# Editing a nanobody against an Oppiella nova short-chain dehydrogenase

Target, the dehydrogenase or possibly one domain of it: MYSMSKTALDMFTKCVALELGPKGIRANVVNPGPVKTEFIEIYRNVTKAKSDELYEEGAKRCPIGRVGEPLDVSKAVLYLTSDDASFVTGSNFVVDGGAQYV

Starting nanobody (VHH): QVQLVESGGGLVQAGGTLKLSCAASGSDDHPAEMAWYRQAPGKQRELVASIIFDILLLYADSVKGRFTISKDNAENTLYLRMNSLKPEDTAVYYCKAVYLEDDEFVHYWGQGTQVTVSS

Modelled complex:
């Protein structure tokens, strides 16, 4: 059974963009990468010090040299919702510092 | 439906090396975590190593420095290179993948591959 996932959301967004584009309505999805949070401390029951170490080492693996912050994602959302993105619709806008390619 | 298939297990002498593979299929989504677990006879399944969000590498203390987890996102394949194997590493090794589906984390497990390390 297919559940609503990132892939399904991506395809839905493209369908909406095609249907509503003639009406001047744009549809895009933001696909964020790793952001430093307390999630890993809870999920894997590790100390904050261990979590900091994992993120520090993880940042070295990121092509851009750091993990993301909520502001990195917010800036992308701001752009995609603005008139500056008037020619952008149906996109899967990846904000991950290159993490998925390592 | 996500399917995970492990391979590369076998019998090896202490001090030896093995490389396990786990091929993932059945989804175009990107997993939030891929991990190796193991279960020795009569023991609980335990985490061996994990890759979280592609960049966070976590190892059990008992394998740190000897095992290396990696993955190939283009081939959807997770690896575990096991060096300096000890009899205590004898177990069934399981691949796990975690996906975000409908705002919930969904866990998928492979069938396991046996690793036996002789003295």
């Amino acid at each position: 059974m297919y559940s609503m996932s990132k892939t399904a959301l991506d395809m839905f967004t493209k369908c909406v963009a095609l249907e509503l584009g003639p009406k001047g309505i744009r549809a895009n999805v933001v696909n964020p990468g790793p952001v430093k949070t307390e999630f890993i401390e809870i999920y894997r029951n590790v100390t904050k010090a261990k979590s900091d170490e994992l993120y520090e080492e993880g940042a070295k693996r990121c092509p851009i040299g750091r993990v993301g912050e909520p502001l990195d994602v917010s800036k992308a959302v701001l752009y995609l919702t603005s008139d500056d993105a008037s020619f952008v619709t149906g996109s899967n806008f990846v904000v991950d510092g290159g993490a998925q390619y390592v | 439906q996500v399917q995970l298939v492990e391979s590369g297990g076998g019998l090896v002498q202490a001090g030896g090396t093995l490389k396990l593979s786990c091929a993932a299929s059945g989804s175009d989504d990107h997993p939030a975590e891929m991990a190796w677990y193991r279960q020795a006879p009569g023991k609980q399944r335990e985490l061996v190593a994990s890759i979280i969000f592609d960049i966070l590498l976590l190892y059990a203390d008992s394998v740190k420095g000897r095992f290396t987890i990696s993955k190939d996102n283009a081939e959807n394949t997770l690896y575990l290179r096991m060096n300096s194997l000890k009899p205590e590493d004898t177990a069934v090794y399981y691949c796990k993948a975690v996906y975000l589906e409908d705002d919930e984390f969904v866990h998928y497990w492979g069938q396991g591959t046996q690793v036996t390390v002789s003295s």

The site was largely helical. It included target F39, I40, Y43 and R44, a stretch from K50 to R61, and A99 and Q100, along with the loop residue P34 and the segment from S3 to L9. Residues are numbered sequentially along each chain, without an antibody numbering scheme. All structures and binding effects here were computed rather than measured, so however plausible, they remain predictions.

## 1. I55Y

Binder I55, in CDR2, rested against target P34, G58 and A99. With tyrosine there, the variant ranked far worse than the starting design and could not be placed reliably on the target. The large ring probably did not fit the space that isoleucine occupied.

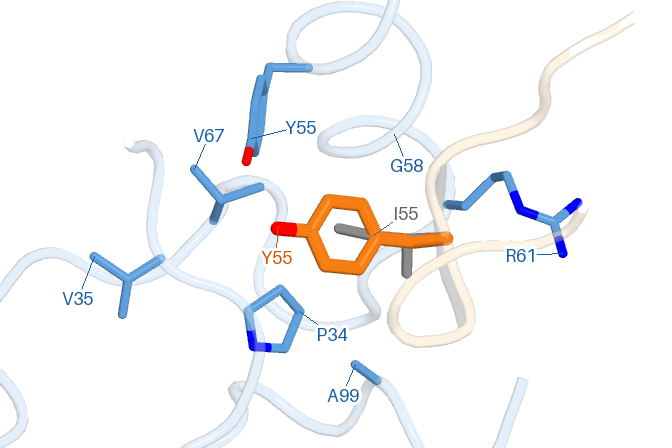
I55Y overlaid on the earlier pose, with the old side chain gray, the new one orange, and target residues including P34, G58 and A99 blue. In every panel, a dashed line is a polar contact in that particular model; the description keeps to bonds found in a majority of the models.

## 2. I55S

Serine replaced the same isoleucine beside target P34, G58 and A99. Predicted affinity fell sharply, and no dependable binding geometry emerged. A small hydroxyl side chain would likely leave this nonpolar patch poorly covered.

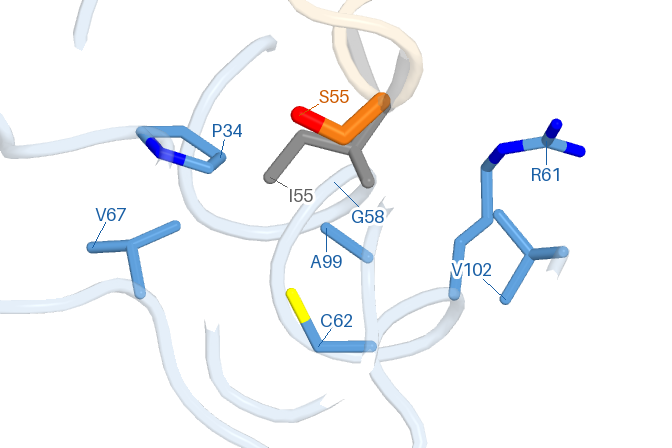
I55S overlaid on the earlier pose, near target P34, G58 and A99.

## 3. I52Q

Binder I52, also in CDR2, lay against target I40 and was changed to glutamine. The variant ranked much lower than the start, and its placement was uncertain. A polar amide may be a poor partner for the hydrocarbon side chain of target I40.

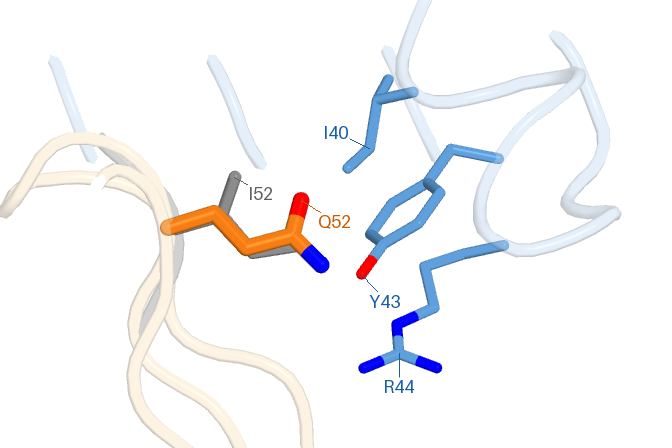
I52Q overlaid on the earlier pose, with target I40, Y43 and R44.

## 4. I55N

Asparagine took the place of binder I55, which touched target P34, G58 and A99. Predicted affinity fell steeply, with no trustworthy pose to inspect. Since asparagine is fairly close to isoleucine in size, the position seemed to need nonpolar character as well as a suitable volume.

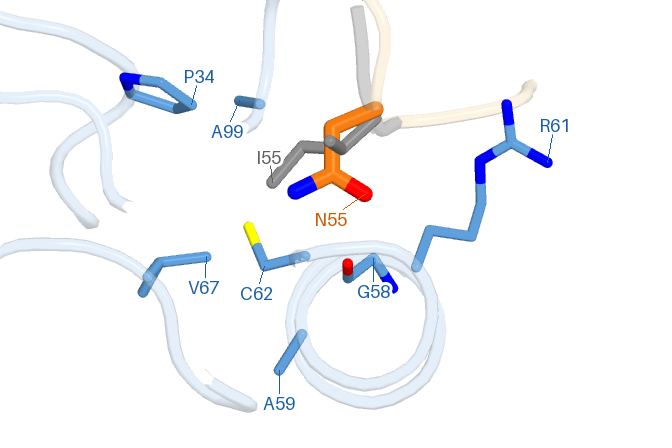
I55N overlaid on the earlier pose, among target P34, G58, C62 and A99.

## 5. F53I

The CDR2 residue F53, whose ring met target P34 and F39, became isoleucine. The ranking hardly moved, and the starting design was retained. Isoleucine kept the contact with target P34 but lost F39, while binder I55 gained one with target V67. An aromatic ring appeared dispensable here.

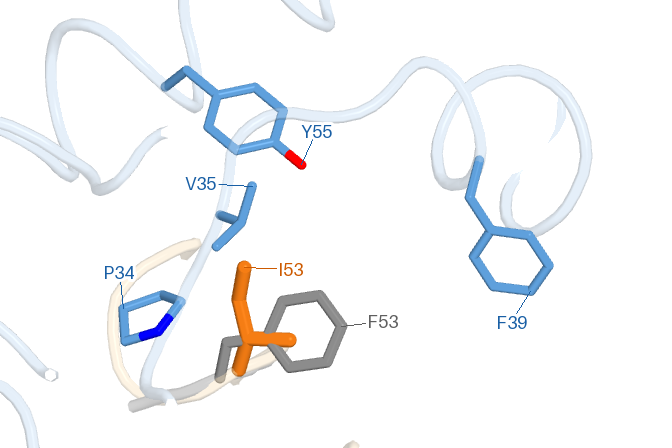
F53I beside target P34, V35, F39 and Y55.

## 6. L56A

Binder L56 in CDR2 contacted target I40 and Y55 and was shortened to alanine. This variant ranked far worse and had no reliable pose. A methyl group probably could not span the hydrophobic surface that leucine had covered.

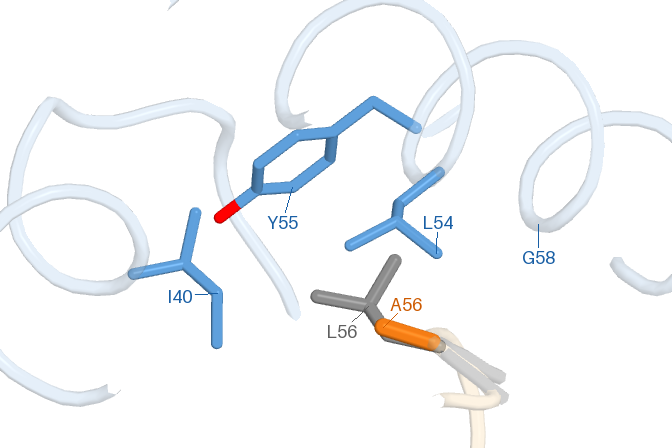
L56A overlaid on the earlier pose, with target I40, L54, Y55 and G58.

## 7. I52M

Methionine replaced binder I52, the neighbor of target I40. Predicted affinity rose, making this the best design so far, and I52M was carried forward. Methionine kept the contact with target I40 and also reached Y43 and R44. Its longer, flexible chain likely covered more surface while remaining nonpolar, unlike glutamine.

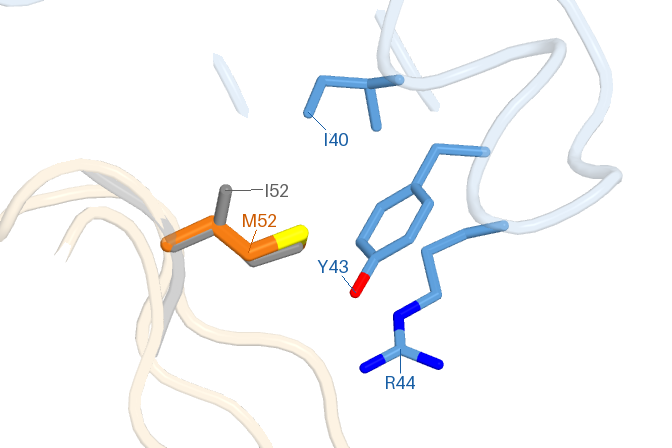
I52M beside target I40, Y43 and R44.

## 8. E33W

Binder E33, in CDR1, lay against target Y43, hydrogen-bonded to it, and formed a salt bridge with target R44. With tryptophan in its place, the variant ranked far below the best design so far, and no convincing complex was modelled. Lost charge, added bulk or both could have been responsible.

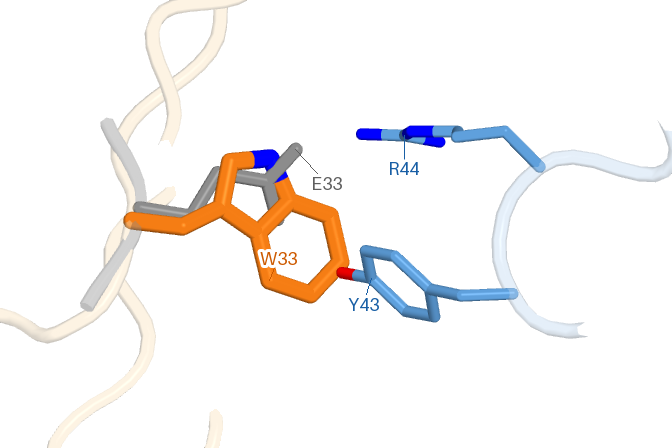
E33W overlaid on the earlier pose, with target Y43 and R44.

## 9. H30L

The CDR1 residue H30, which only grazed target Q100, was changed to leucine. Predicted affinity stayed about level, and the edit was not kept. Leucine was similarly peripheral, which may explain the indifference. Elsewhere, binder D29 lost a hydrogen bond to target S5, and binder D54 lost contact with target A99, at no evident cost.

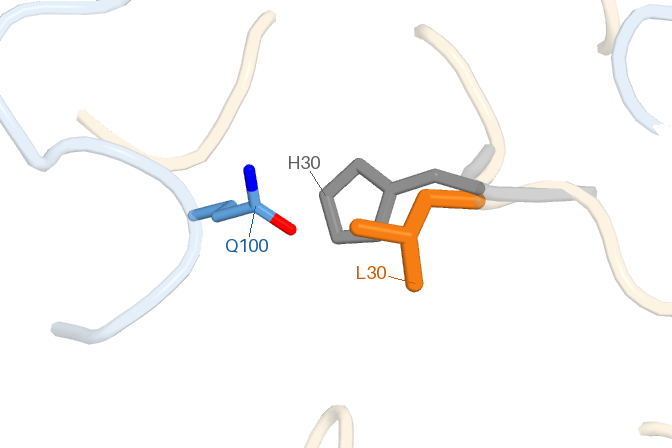
H30L near target Q100.

## 10. E33Q

Glutamine replaced binder E33, the partner of target Y43 and R44. The variant ranked far lower, with its pose unresolved. Glutamine preserves the size of glutamate and can still form hydrogen bonds, so the result pointed to a need for negative charge opposite target R44.

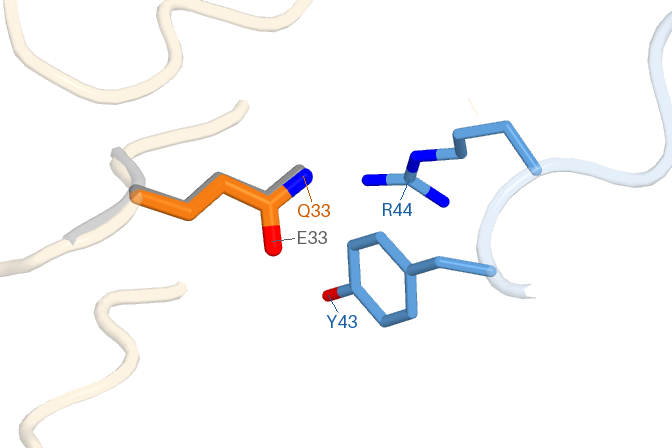
E33Q overlaid on the earlier pose, beside target Y43 and R44.

## 11. F105Y

Binder F105, in CDR3, sat against target F39 and was exchanged for tyrosine. The variant ranked about the same, so phenylalanine stayed. The new ring still met target F39, although binder D29 lost contact with target K6. The added hydroxyl seemed to contribute little.

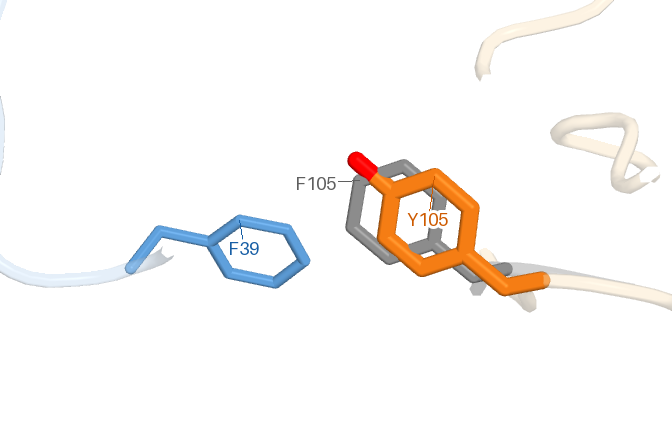
F105Y beside target F39.

## 12. D102I

Binder D102 in CDR3 touched target S3 and hydrogen-bonded to the backbone of target M4. With isoleucine there, the variant ranked higher, and D102I joined I52M in the best design so far.

Isoleucine lay against target M4 and L9, and its backbone hydrogen-bonded to that of M4. Binder E101 gained a hydrogen bond to target S3 and a contact with S5. Meanwhile, binder D28 lost contact with target T7, and hydrogen bonds disappeared between binder D29 and the target K6 backbone and between binder K96 and target Y43. The new hydrophobic packing, perhaps helped by the neighboring gains, apparently outweighed these losses.

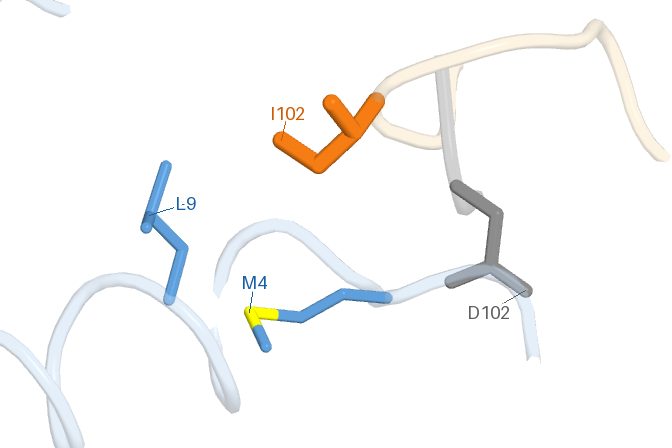
D102I with target M4 and L9, the earlier binder overlaid on the new pose.

## 13. F53Y

Tyrosine replaced binder F53 next to target P34 and F39. Predicted affinity was essentially unchanged, and the edit was left behind. Tyrosine contacted target P34 but not F39, and binder E104 gained a hydrogen bond to target S3. As with isoleucine, covering the proline seemed sufficient.

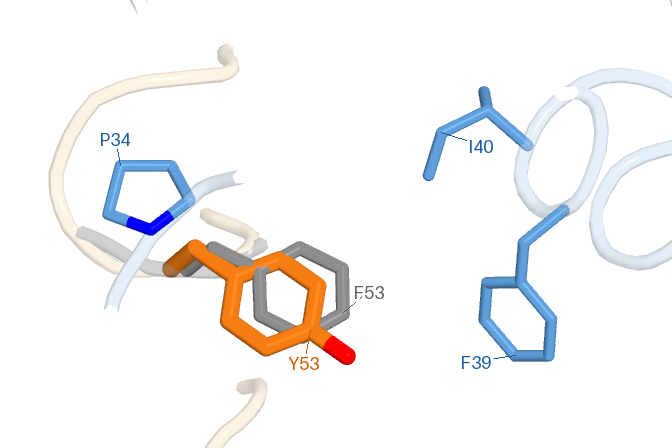
F53Y near target P34, F39 and I40.

## 14. D103S

The CDR3 residue D103, hydrogen-bonded to target S3, became serine. The variant ranked roughly level with the best design so far and did not replace it. Serine only brushed target Y2 and S3, suggesting that the lost hydrogen bond had been worth little.

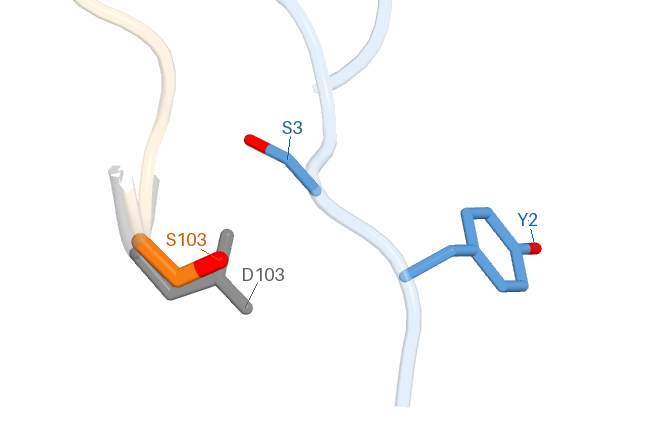
D103S near target Y2 and S3.

## 15. E33V

Valine was substituted for binder E33, which engaged target Y43 and R44. Predicted affinity fell a long way, and the binder's position was uncertain. Valine's side chain can form neither a salt bridge nor a hydrogen bond. Together with tryptophan and glutamine, it suggested that the carboxylate itself mattered.

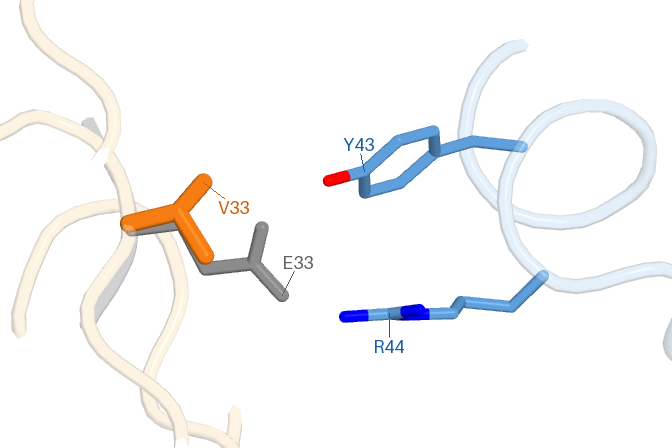
E33V overlaid on the earlier pose, with target Y43 and R44.

## 16. E101H

Binder E101 in CDR3 lay along target S3, M4 and S5 and hydrogen-bonded to S3. On changing it to histidine, predicted affinity rose, and E101H was carried forward with I52M and D102I. Histidine made the same contacts, while binder E104 gained a hydrogen bond to target S3. That bond had also appeared with F53Y without benefit, so the contacts did not clearly explain the gain. Removing a negative charge from an acidic loop may have helped.

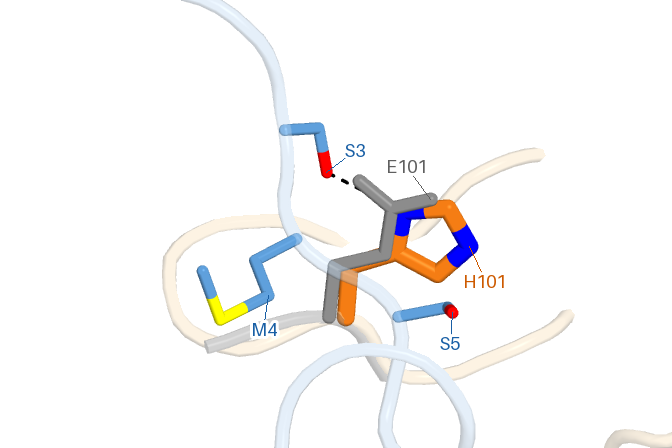
E101H beside target S3, M4 and S5.

## 17. M52V

Binder M52, which reached target I40, Y43 and R44, was changed to valine. The variant ranked far worse, and methionine was retained. Valine touched only target I40. In addition, binder I55 lost contact with target C62, and binder L56 with target I40. The shorter chain probably left a gap and loosened the neighboring CDR2 packing.

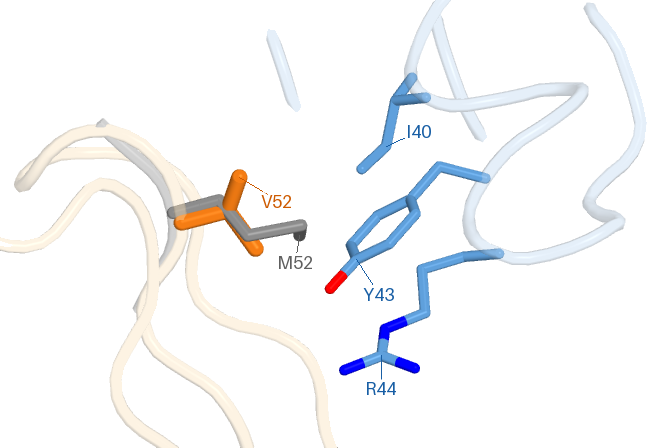
M52V beside target I40, Y43 and R44.

## The final design

The best design overall was I52M/E101H/D102I. It ranked far better than the start, and its interface was predicted with moderate confidence.

Final sequence: QVQLVESGGGLVQAGGTLKLSCAASGSDDHPAEMAWYRQAPGKQRELVASIMFDILLLYADSVKGRFTISKDNAENTLYLRMNSLKPEDTAVYYCKAVYLHIDEFVHYWGQGTQVTVSS

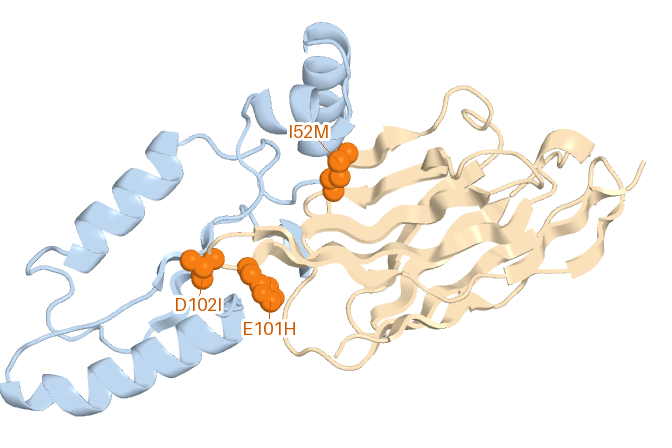
The final complex, with the target pale blue, the binder pale orange, and the side chains changed by I52M/E101H/D102I as orange spheres.

## What this target wants from a binder

The predictions favored a hydrophobic CDR2 beside a charged anchor. That anchor was glutamate at binder position 33, facing target Y43 and R44. In CDR2, they favored a long nonpolar methionine at 52, isoleucine at 55 against target P34, G58 and A99, and leucine at 56 against target I40 and Y55. In CDR3, they preferred hydrophobic isoleucine at 102, against target M4 and L9, and histidine at 101, along target S3 to S5, over the original acidic residues.

Binder positions 30, 53, 103 and 105 tolerated the edits tried without improving. Framework residues Y37, L47 and L58 also contacted target R44, but their importance went untested. The predictions argued against removing the charge at binder position 33, placing a polar or much larger residue at 55, trimming 56 to alanine, or making 52 polar or shorter.